# Editing a minibinder against a DUF1036 domain-containing protein

The target was a DUF1036 domain-containing protein from Actinomycetes, or possibly one domain of it.

Target sequence: MGLYFQNSTSGTVWVAYAYSNSDCSSEGDPWSKKGWFQVAPSTEVKVRSGPVNGAKYFFFAENQDRSRSWSGEFTTQLPDRAFDWCWTTGSSDSRLLGMRKIIAPVTSIDHTINLT

Starting binder: DKFDELEELIKQIKKALKNQKFKKSDDLLEKSFDILDNMSKKDKKSLRYKEIFARLYILFVIHPREQAEYAKKNGGSSHDQ

Modelled complex:
């Protein structure tokens, strides 16, 4: 049970996602962001264990050469290395990238994002 | 024993929530559910599994409520609000 990303493309995809974290309230936004999760072609990865019923998340994904991305309107700084940061955290080597909002159905313990 | 590990994790989750350490409680909840997912089919049918799952699910349900209350009192605006 958890949040899953399925890579339905022919190349490797890298995923970052955001989850609620009120420890980050003092930093100005009660969310954390975490990456990167490698998803091989035609495979699926669980990025987060546990029930997801009705939970809200955000994600950004891109292929290996950055010729393709899965993005949205919620901009944040994402570095070219592993991270687990508050939403408002950035670095001089980060890109400003837009995350896409996910709302998991209240009726399901699992949720899968298909990257096509 | 994985059930004994889960009992200890439940104690740690409750302590983290009491101390308003929400990154820690979230990480411990995730770890606990990952352990449950990786148990044998025999263990998943046991009464002890079902009891531990129910206790963790209650903590999962109250966790976002406690986070929202903390955020309301301590400022910060969600980037999507």
């Amino acid at each position: 049970m958890g949040l899953y990303f399925q890579n339905s493309t022919s190349g490797t995809v890298w995923v970052a996602y955001a989850y609620s974290n009120s420890d980050c309230s003092s930093e100005g936004d009660p969310w954390s962001k975490k990456g990167w999760f490698q998803v091989a072609p035609s495979t699926e990865v669980k990025v987060r264990s546990g029930p997801v019923n009705g939970a809200k998340y955000f994600f950004f994904a891109e292929n290996q050469d950055r010729s393709r991305s899965w993005s949205g309107e919620f901009t944040t700084q994402l570095p070219d290395r592993a991270f687990d940061w508050c939403w408002t955290t950035g670095s001089s080597d980060s890109r400003l990238l837009g995350m896409r909002k996910i709302i998991a159905p209240v009726t399901s313990i699992d949720h899968t994002i298909n990257l096509t | 024993d994985k059930f004994d590990e889960l009992e200890e994790l439940i104690k740690q989750i409750k302590k983290a929530l009491k101390n308003q350490k929400f990154k820690k409680s979230d990480d411990l909840l995730e770890k606990s559910f990952d352990i449950l997912d990786n148990m044998s089919k025999k263990d998943k049918k046991s009464l002890r599994y079902k009891e531990i799952f129910a206790r963790l699910y209650i903590l999962f349900v109250i966790h976002p409520r406690e986070q929202a209350e903390y955020a309301k009192k301590n400022g910060g605006s969600s980037h999507d609000q």

All structures and all effects on binding were computed predictions, not measurements.

1. Phe60Tyr, in helix 4 of the binder, was neither favored nor disfavored by the calculation relative to the start. Phe60 lay against the target's Pro51, and tyrosine kept that contact while adding a hydrogen bond to the proline's backbone. Elsewhere, the binder's Lys23 lost its backbone hydrogen bond to target Asn21, which may have offset the gain. The starting sequence remained the working design.

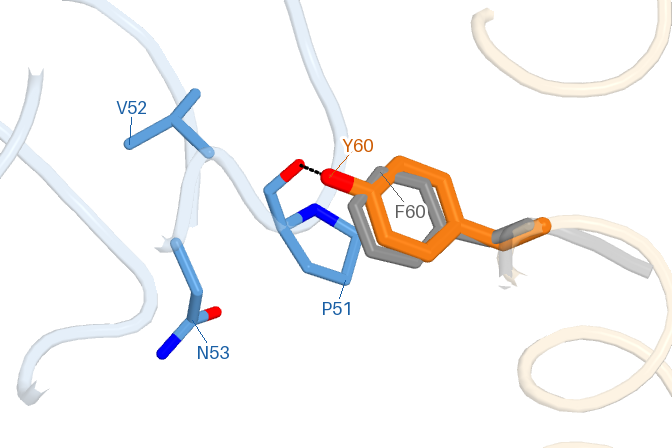
Phe60Tyr beside target Pro51, Val52 and Asn53, with the old side chain in gray, the new one in orange and target residues in blue. These views use one predicted model apiece and draw its polar contacts as dashes; only those that persist from model to model count as bonds in the text.

2. Phe60Tyr combined with Gln67Asn, also in helix 4, was disfavored. Gln67 had hydrogen-bonded to both the side chain and the backbone of target Ser22. The shorter asparagine left that serine, and in a shifted pose its backbone bonded to target Lys56 instead, while the binder's Tyr70 also came off Ser22. Since Phe60Tyr alone had been neutral, the cost in this pairing appeared to come from adding Gln67Asn.

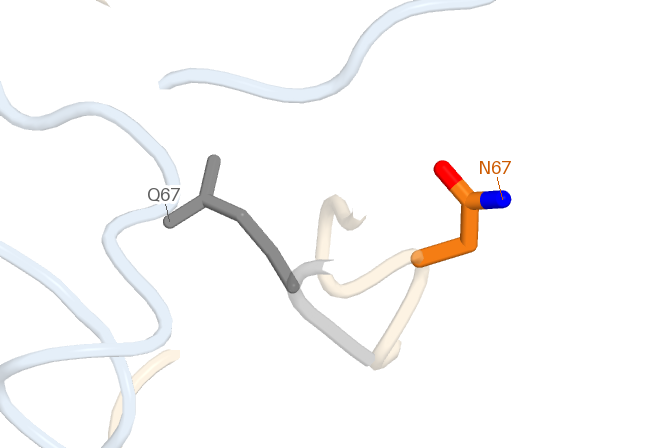
Gln67Asn, with the earlier binder laid onto the new pose.

3. Gly75Gln, in the loop after helix 4, was strongly disfavored by the calculation. The glycine had only grazed target Ser25, and glutamine found no lasting partner. The binder shifted, its Phe22 and Asp26 losing their packing against target Ser22 and Tyr19, respectively. Glycine allows backbone angles that other residues resist, and the loop may have needed that freedom.

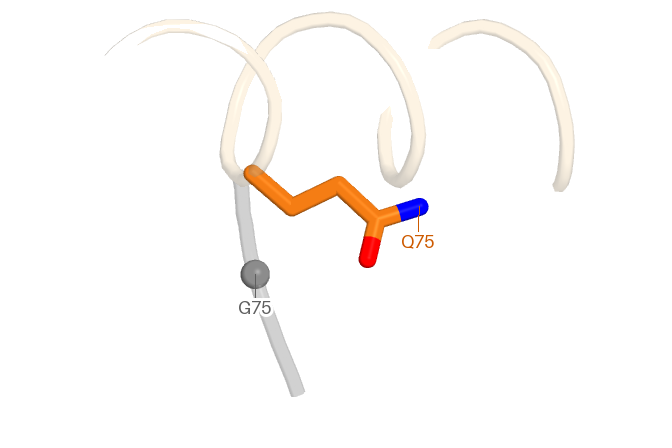
Gly75Gln, with the earlier binder superimposed on the new pose.

4. Ser78Pro, further along that loop, was disfavored. The serine's hydrogen bond to target Trp31 disappeared, and proline, which has no hydroxyl or backbone NH to donate one, made no stable contact in its place. The neighboring binder residue, His79, also lost its backbone hydrogen bond to target Asp29, suggesting that the stiffer loop sat less well in this design.

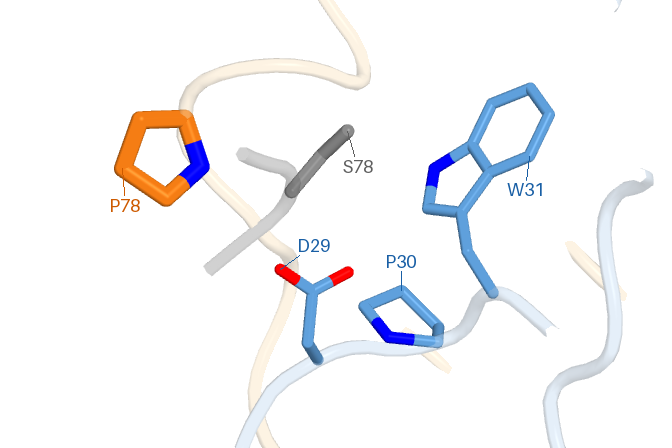
Ser78Pro with target Asp29, Pro30 and Trp31.

5. Pairing Gln20Glu, in the loop before helix 2, with Ser78Pro gave another design that the calculation disfavored. Binder residue 20 only brushed target Asp23, whether amide or acid. The bond to target Trp31 was again missing, and the binder's Ser77 traded its backbone bond with target Gly28 for contacts with Asp29 and Pro30. The added charge did not rescue the proline.

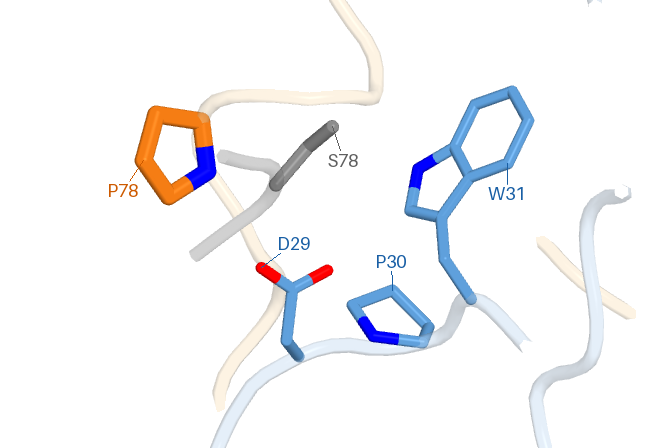
Ser78Pro in the paired design, beside target Asp29, Pro30 and Trp31.

6. Lys24Phe, in helix 2, was heavily disfavored. The lysine had made only glancing contact with target Asp23 and the phenylalanine held nothing steadily, so direct contacts hardly explained the size of the effect. Nearby, the binder's Phe22 and Asp26 lost their packing on the target. Perhaps the positive charge suited this acidic neighborhood better than an aromatic ring did.

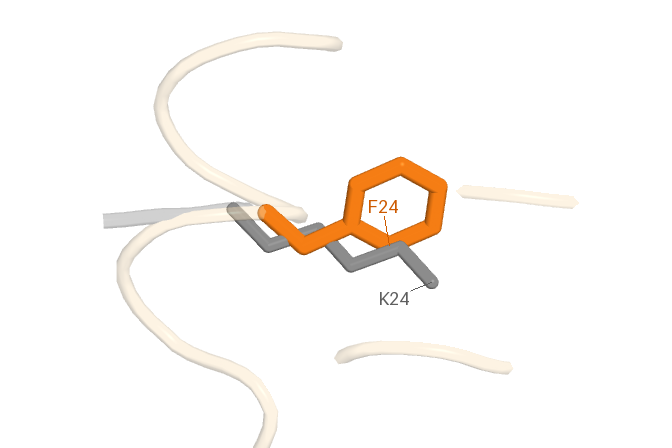
Lys24Phe in helix 2 of the binder.

7. Glu30Asp, also in helix 2, left the calculation essentially indifferent, and the working design stayed as it was. Glu30 had rested against target Arg48 and Ser49 and hydrogen-bonded to the Ser49 backbone. Aspartate, one carbon shorter, no longer reached Arg48 but preserved the interactions with Ser49.

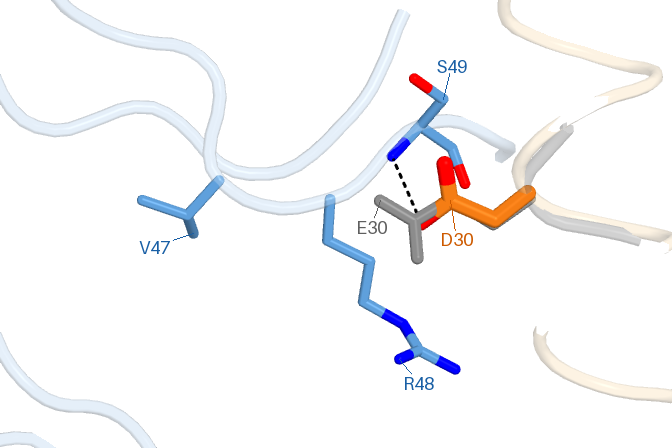
Glu30Asp with target Val47, Arg48 and Ser49.

8. With Glu30Leu at the same position, the design was strongly disfavored. Leucine still lay against target Arg48 and Ser49, but its side chain could not bond to the Ser49 backbone. Taken with the tolerated aspartate, this suggested that a carboxylate able to make that hydrogen bond mattered more than filling the space.

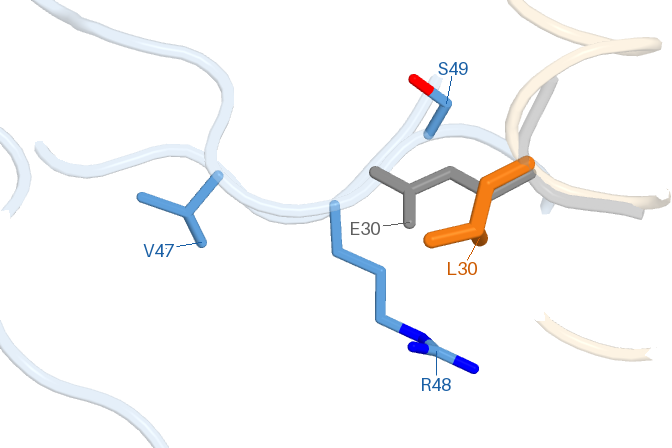
Glu30Leu with target Val47, Arg48 and Ser49.

9. Lys23Arg, in helix 2, was sharply disfavored by the calculation. Lys23 had lain along target Tyr19 and Asn21, hydrogen-bonded to Tyr19 and formed a salt bridge with Asp84. With arginine the binder could not be placed reliably, so there were no new contacts to interpret. Because the charge was unchanged, the likely problem was fitting the broad guanidinium group where a compact amine had been.

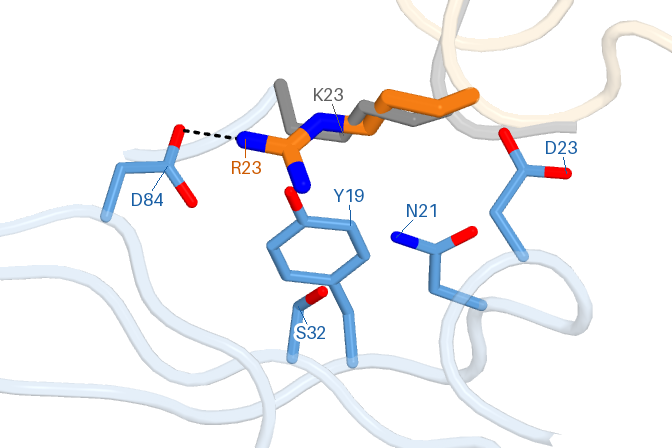
Lys23Arg with target Tyr19, Asn21, Asp23 and Asp84.

10. Asp26Glu and Asp37Leu, both in helix 2, were strongly disfavored together. Asp26 had touched target Tyr19 and formed a salt bridge with Arg48, while Asp37 had paired with target Lys46 and bonded to the Met1 backbone. No trustworthy pose emerged. Lengthening one acid or removing the other could each have upset these pairings, and the blame could not be divided.

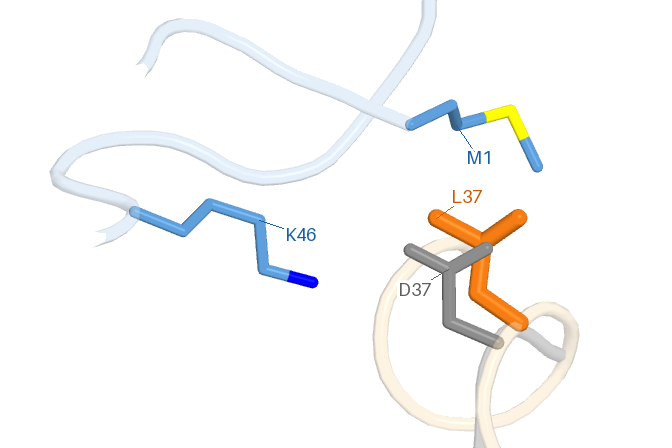
Asp37Leu near target Met1 and Lys46, with the variant laid onto the earlier design's pose.

11. Gln67Asn together with Ser78Pro was favored by the calculation. This time Asn67 retained the glutamine's contacts with target Ser22 and added a hydrogen bond to Ser20. Pro78 gave up the bond to target Trp31 but settled against Pro30, and the binder's Phe33 gained contact with target Ser49. Each edit had appeared earlier only in disfavored designs, so the benefit seemed to belong to the combination. Both entered the working design.

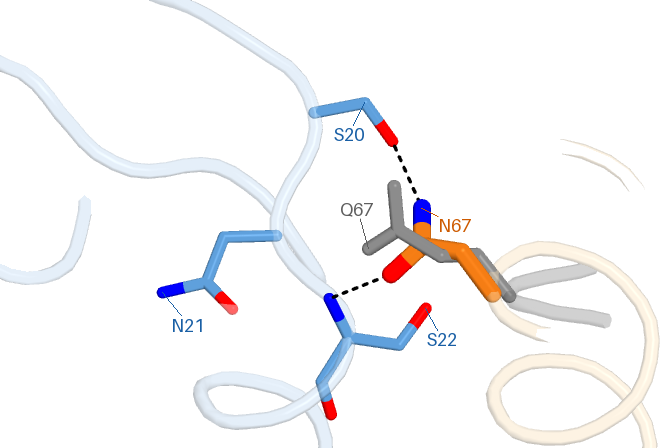
Gln67Asn with target Ser20, Asn21 and Ser22.

12. Asp26Gly was strongly disfavored against this new working design. Removing the side chain eliminated the salt bridge to target Arg48 and the packing on Tyr19, and the binder's Lys23 lost hold of Tyr19 too. Binder Glu30 picked up a salt bridge to Arg48, evidently without compensating. Asp26 probably helped organize this patch, and glycine may also have loosened helix 2.

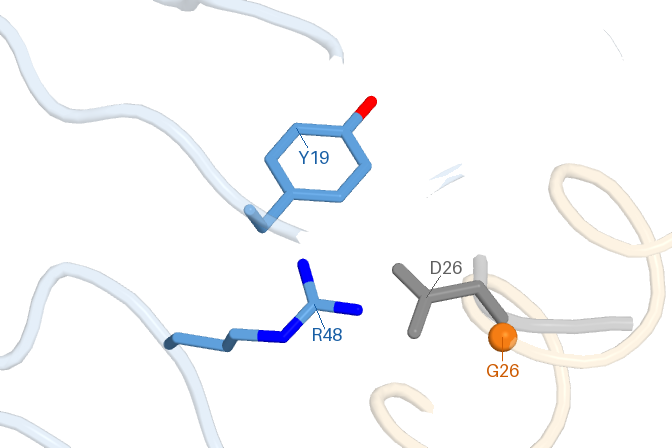
Asp26Gly with target Tyr19 and Arg48.

13. Asn67Asp produced a design that the calculation disfavored by a wide margin. The hydrogen bonds to target Ser20 and Ser22 gave way to a backbone bond with Lys56, and the pose moved, pulling the binder's Tyr70 off target Ser22 and its Ala71 off target Pro30. In this background, replacing a neutral amide with a charged acceptor apparently made the original seating of helix 4 harder to hold.

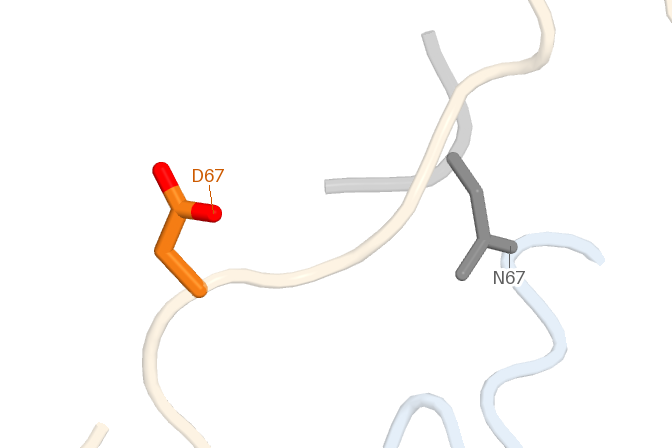
Asn67Asp, with the earlier binder laid onto the new pose.

14. Phe60Tyr, now in the presence of Asn67 and Pro78, was favored and joined the working design. As before, the ring stayed against target Pro51 and gained a hydrogen bond to its backbone. Unlike in the first design, no other contact was lost, which may be why the extra bond now paid off.

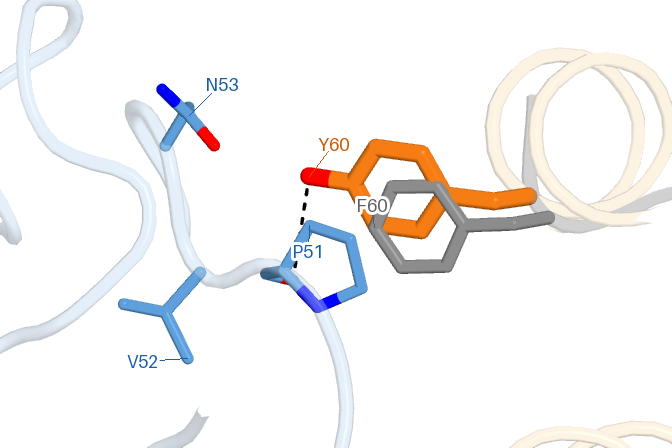
Phe60Tyr with target Pro51, Val52 and Asn53.

15. Pro64Val, within helix 4, was also favored by the calculation and was carried forward. Neither residue touched the target consistently, and the only contact change was that the binder's Asn67 stopped packing against target Ser22 while keeping its hydrogen bonds. The contacts did not explain the gain. Proline interrupts a helix's backbone hydrogen bonding, so valine may have steadied the stretch between Tyr60 and Asn67.

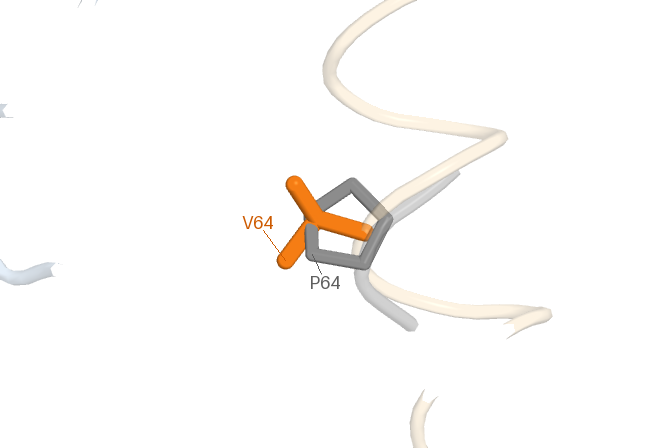
Pro64Val in helix 4 of the binder.

16. Tyr60Arg came out about level with the working design and was not kept. Arginine reproduced both the packing on target Pro51 and the hydrogen bond to its backbone, while the binder's loop rearranged some contacts around Ser77 and Pro78. An aromatic ring therefore seemed dispensable when a long hydrogen-bond donor took its place.

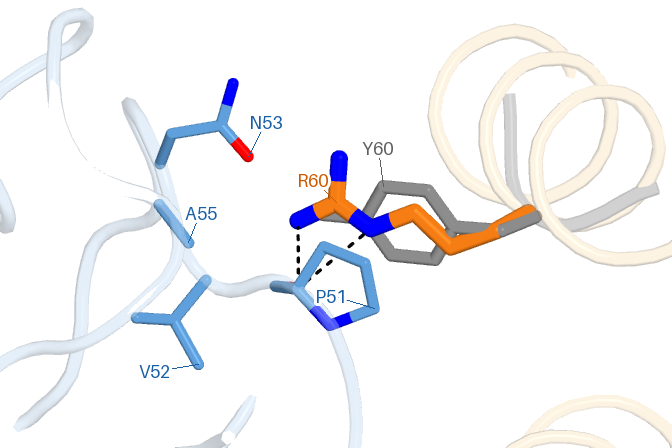
Tyr60Arg with target Pro51, Val52, Asn53 and Ala55.

17. Asn67Asp, repeated with Tyr60 and Val64 in place, was neither favored nor disfavored, and asparagine stayed. Aspartate lost the bond to target Ser20 but kept those to Ser22 and packed against it, with no shift in pose. The contrast with design 13 suggested that Tyr60, Val64 or both had made helix 4 more tolerant of the charge.

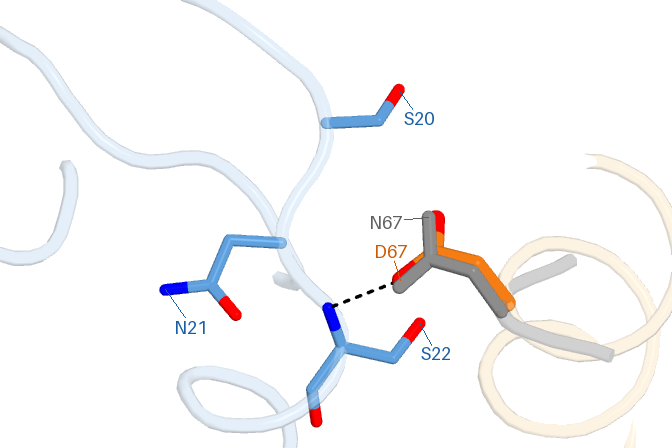
Asn67Asp with target Ser20, Asn21 and Ser22.

The best design overall was design 15, carrying Phe60Tyr, Pro64Val, Gln67Asn and Ser78Pro. The calculation strongly favored it over the start, and its interface was predicted with confidence.

Final binder: DKFDELEELIKQIKKALKNQKFKKSDDLLEKSFDILDNMSKKDKKSLRYKEIFARLYILYVIHVRENAEYAKKNGGSPHDQ

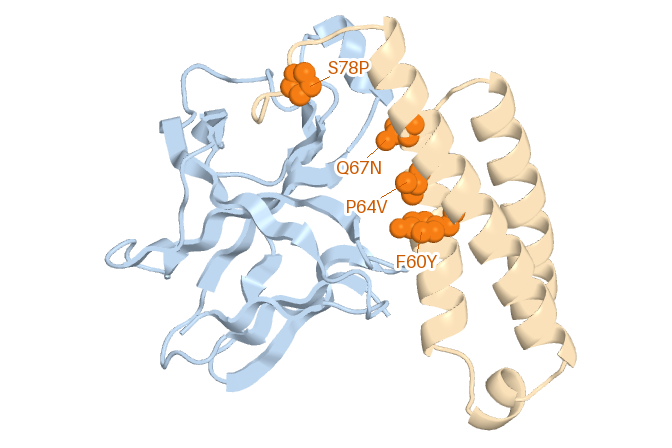
The whole final complex, with the target in pale blue, the binder in pale orange and the side chains that differ from the start as orange spheres.

Along binder helix 2, the predictions favored closely fitted charged side chains: lysine at 23 for target Tyr19 and Asp84, aspartate at 26 for target Arg48, and either acid at 30 for the backbone of target Ser49. The binder's Asp34 and Asp37 paired with target Lys46, and its Phe33, Phe53 and Tyr57 covered the patch around target Met1 and Pro51. In the binder's tail, His79 bonded to target Asp29 amid a cluster of aromatic rings, and Asp80 bridged target Lys56 and Lys101. These remaining contacts persisted in the final model, but none was tested by a single edit.

On helix 4, the predictions favored a side chain at 60 that both covered target Pro51 and bonded to its backbone, as tyrosine and arginine did, along with valine rather than proline at 64. Asparagine at 67, facing target Ser20 and Ser22, was favored only in company with the loop proline at 78, facing target Pro30. The changes to avoid, as modelled, were arginine at 23, phenylalanine at 24, glycine at 26, leucine at 30, glutamine in place of Gly75, and Asp26Glu paired with Asp37Leu. Aspartate at 67 was tolerated only once Tyr60 and Val64 were present, and even then brought no predicted gain in binding.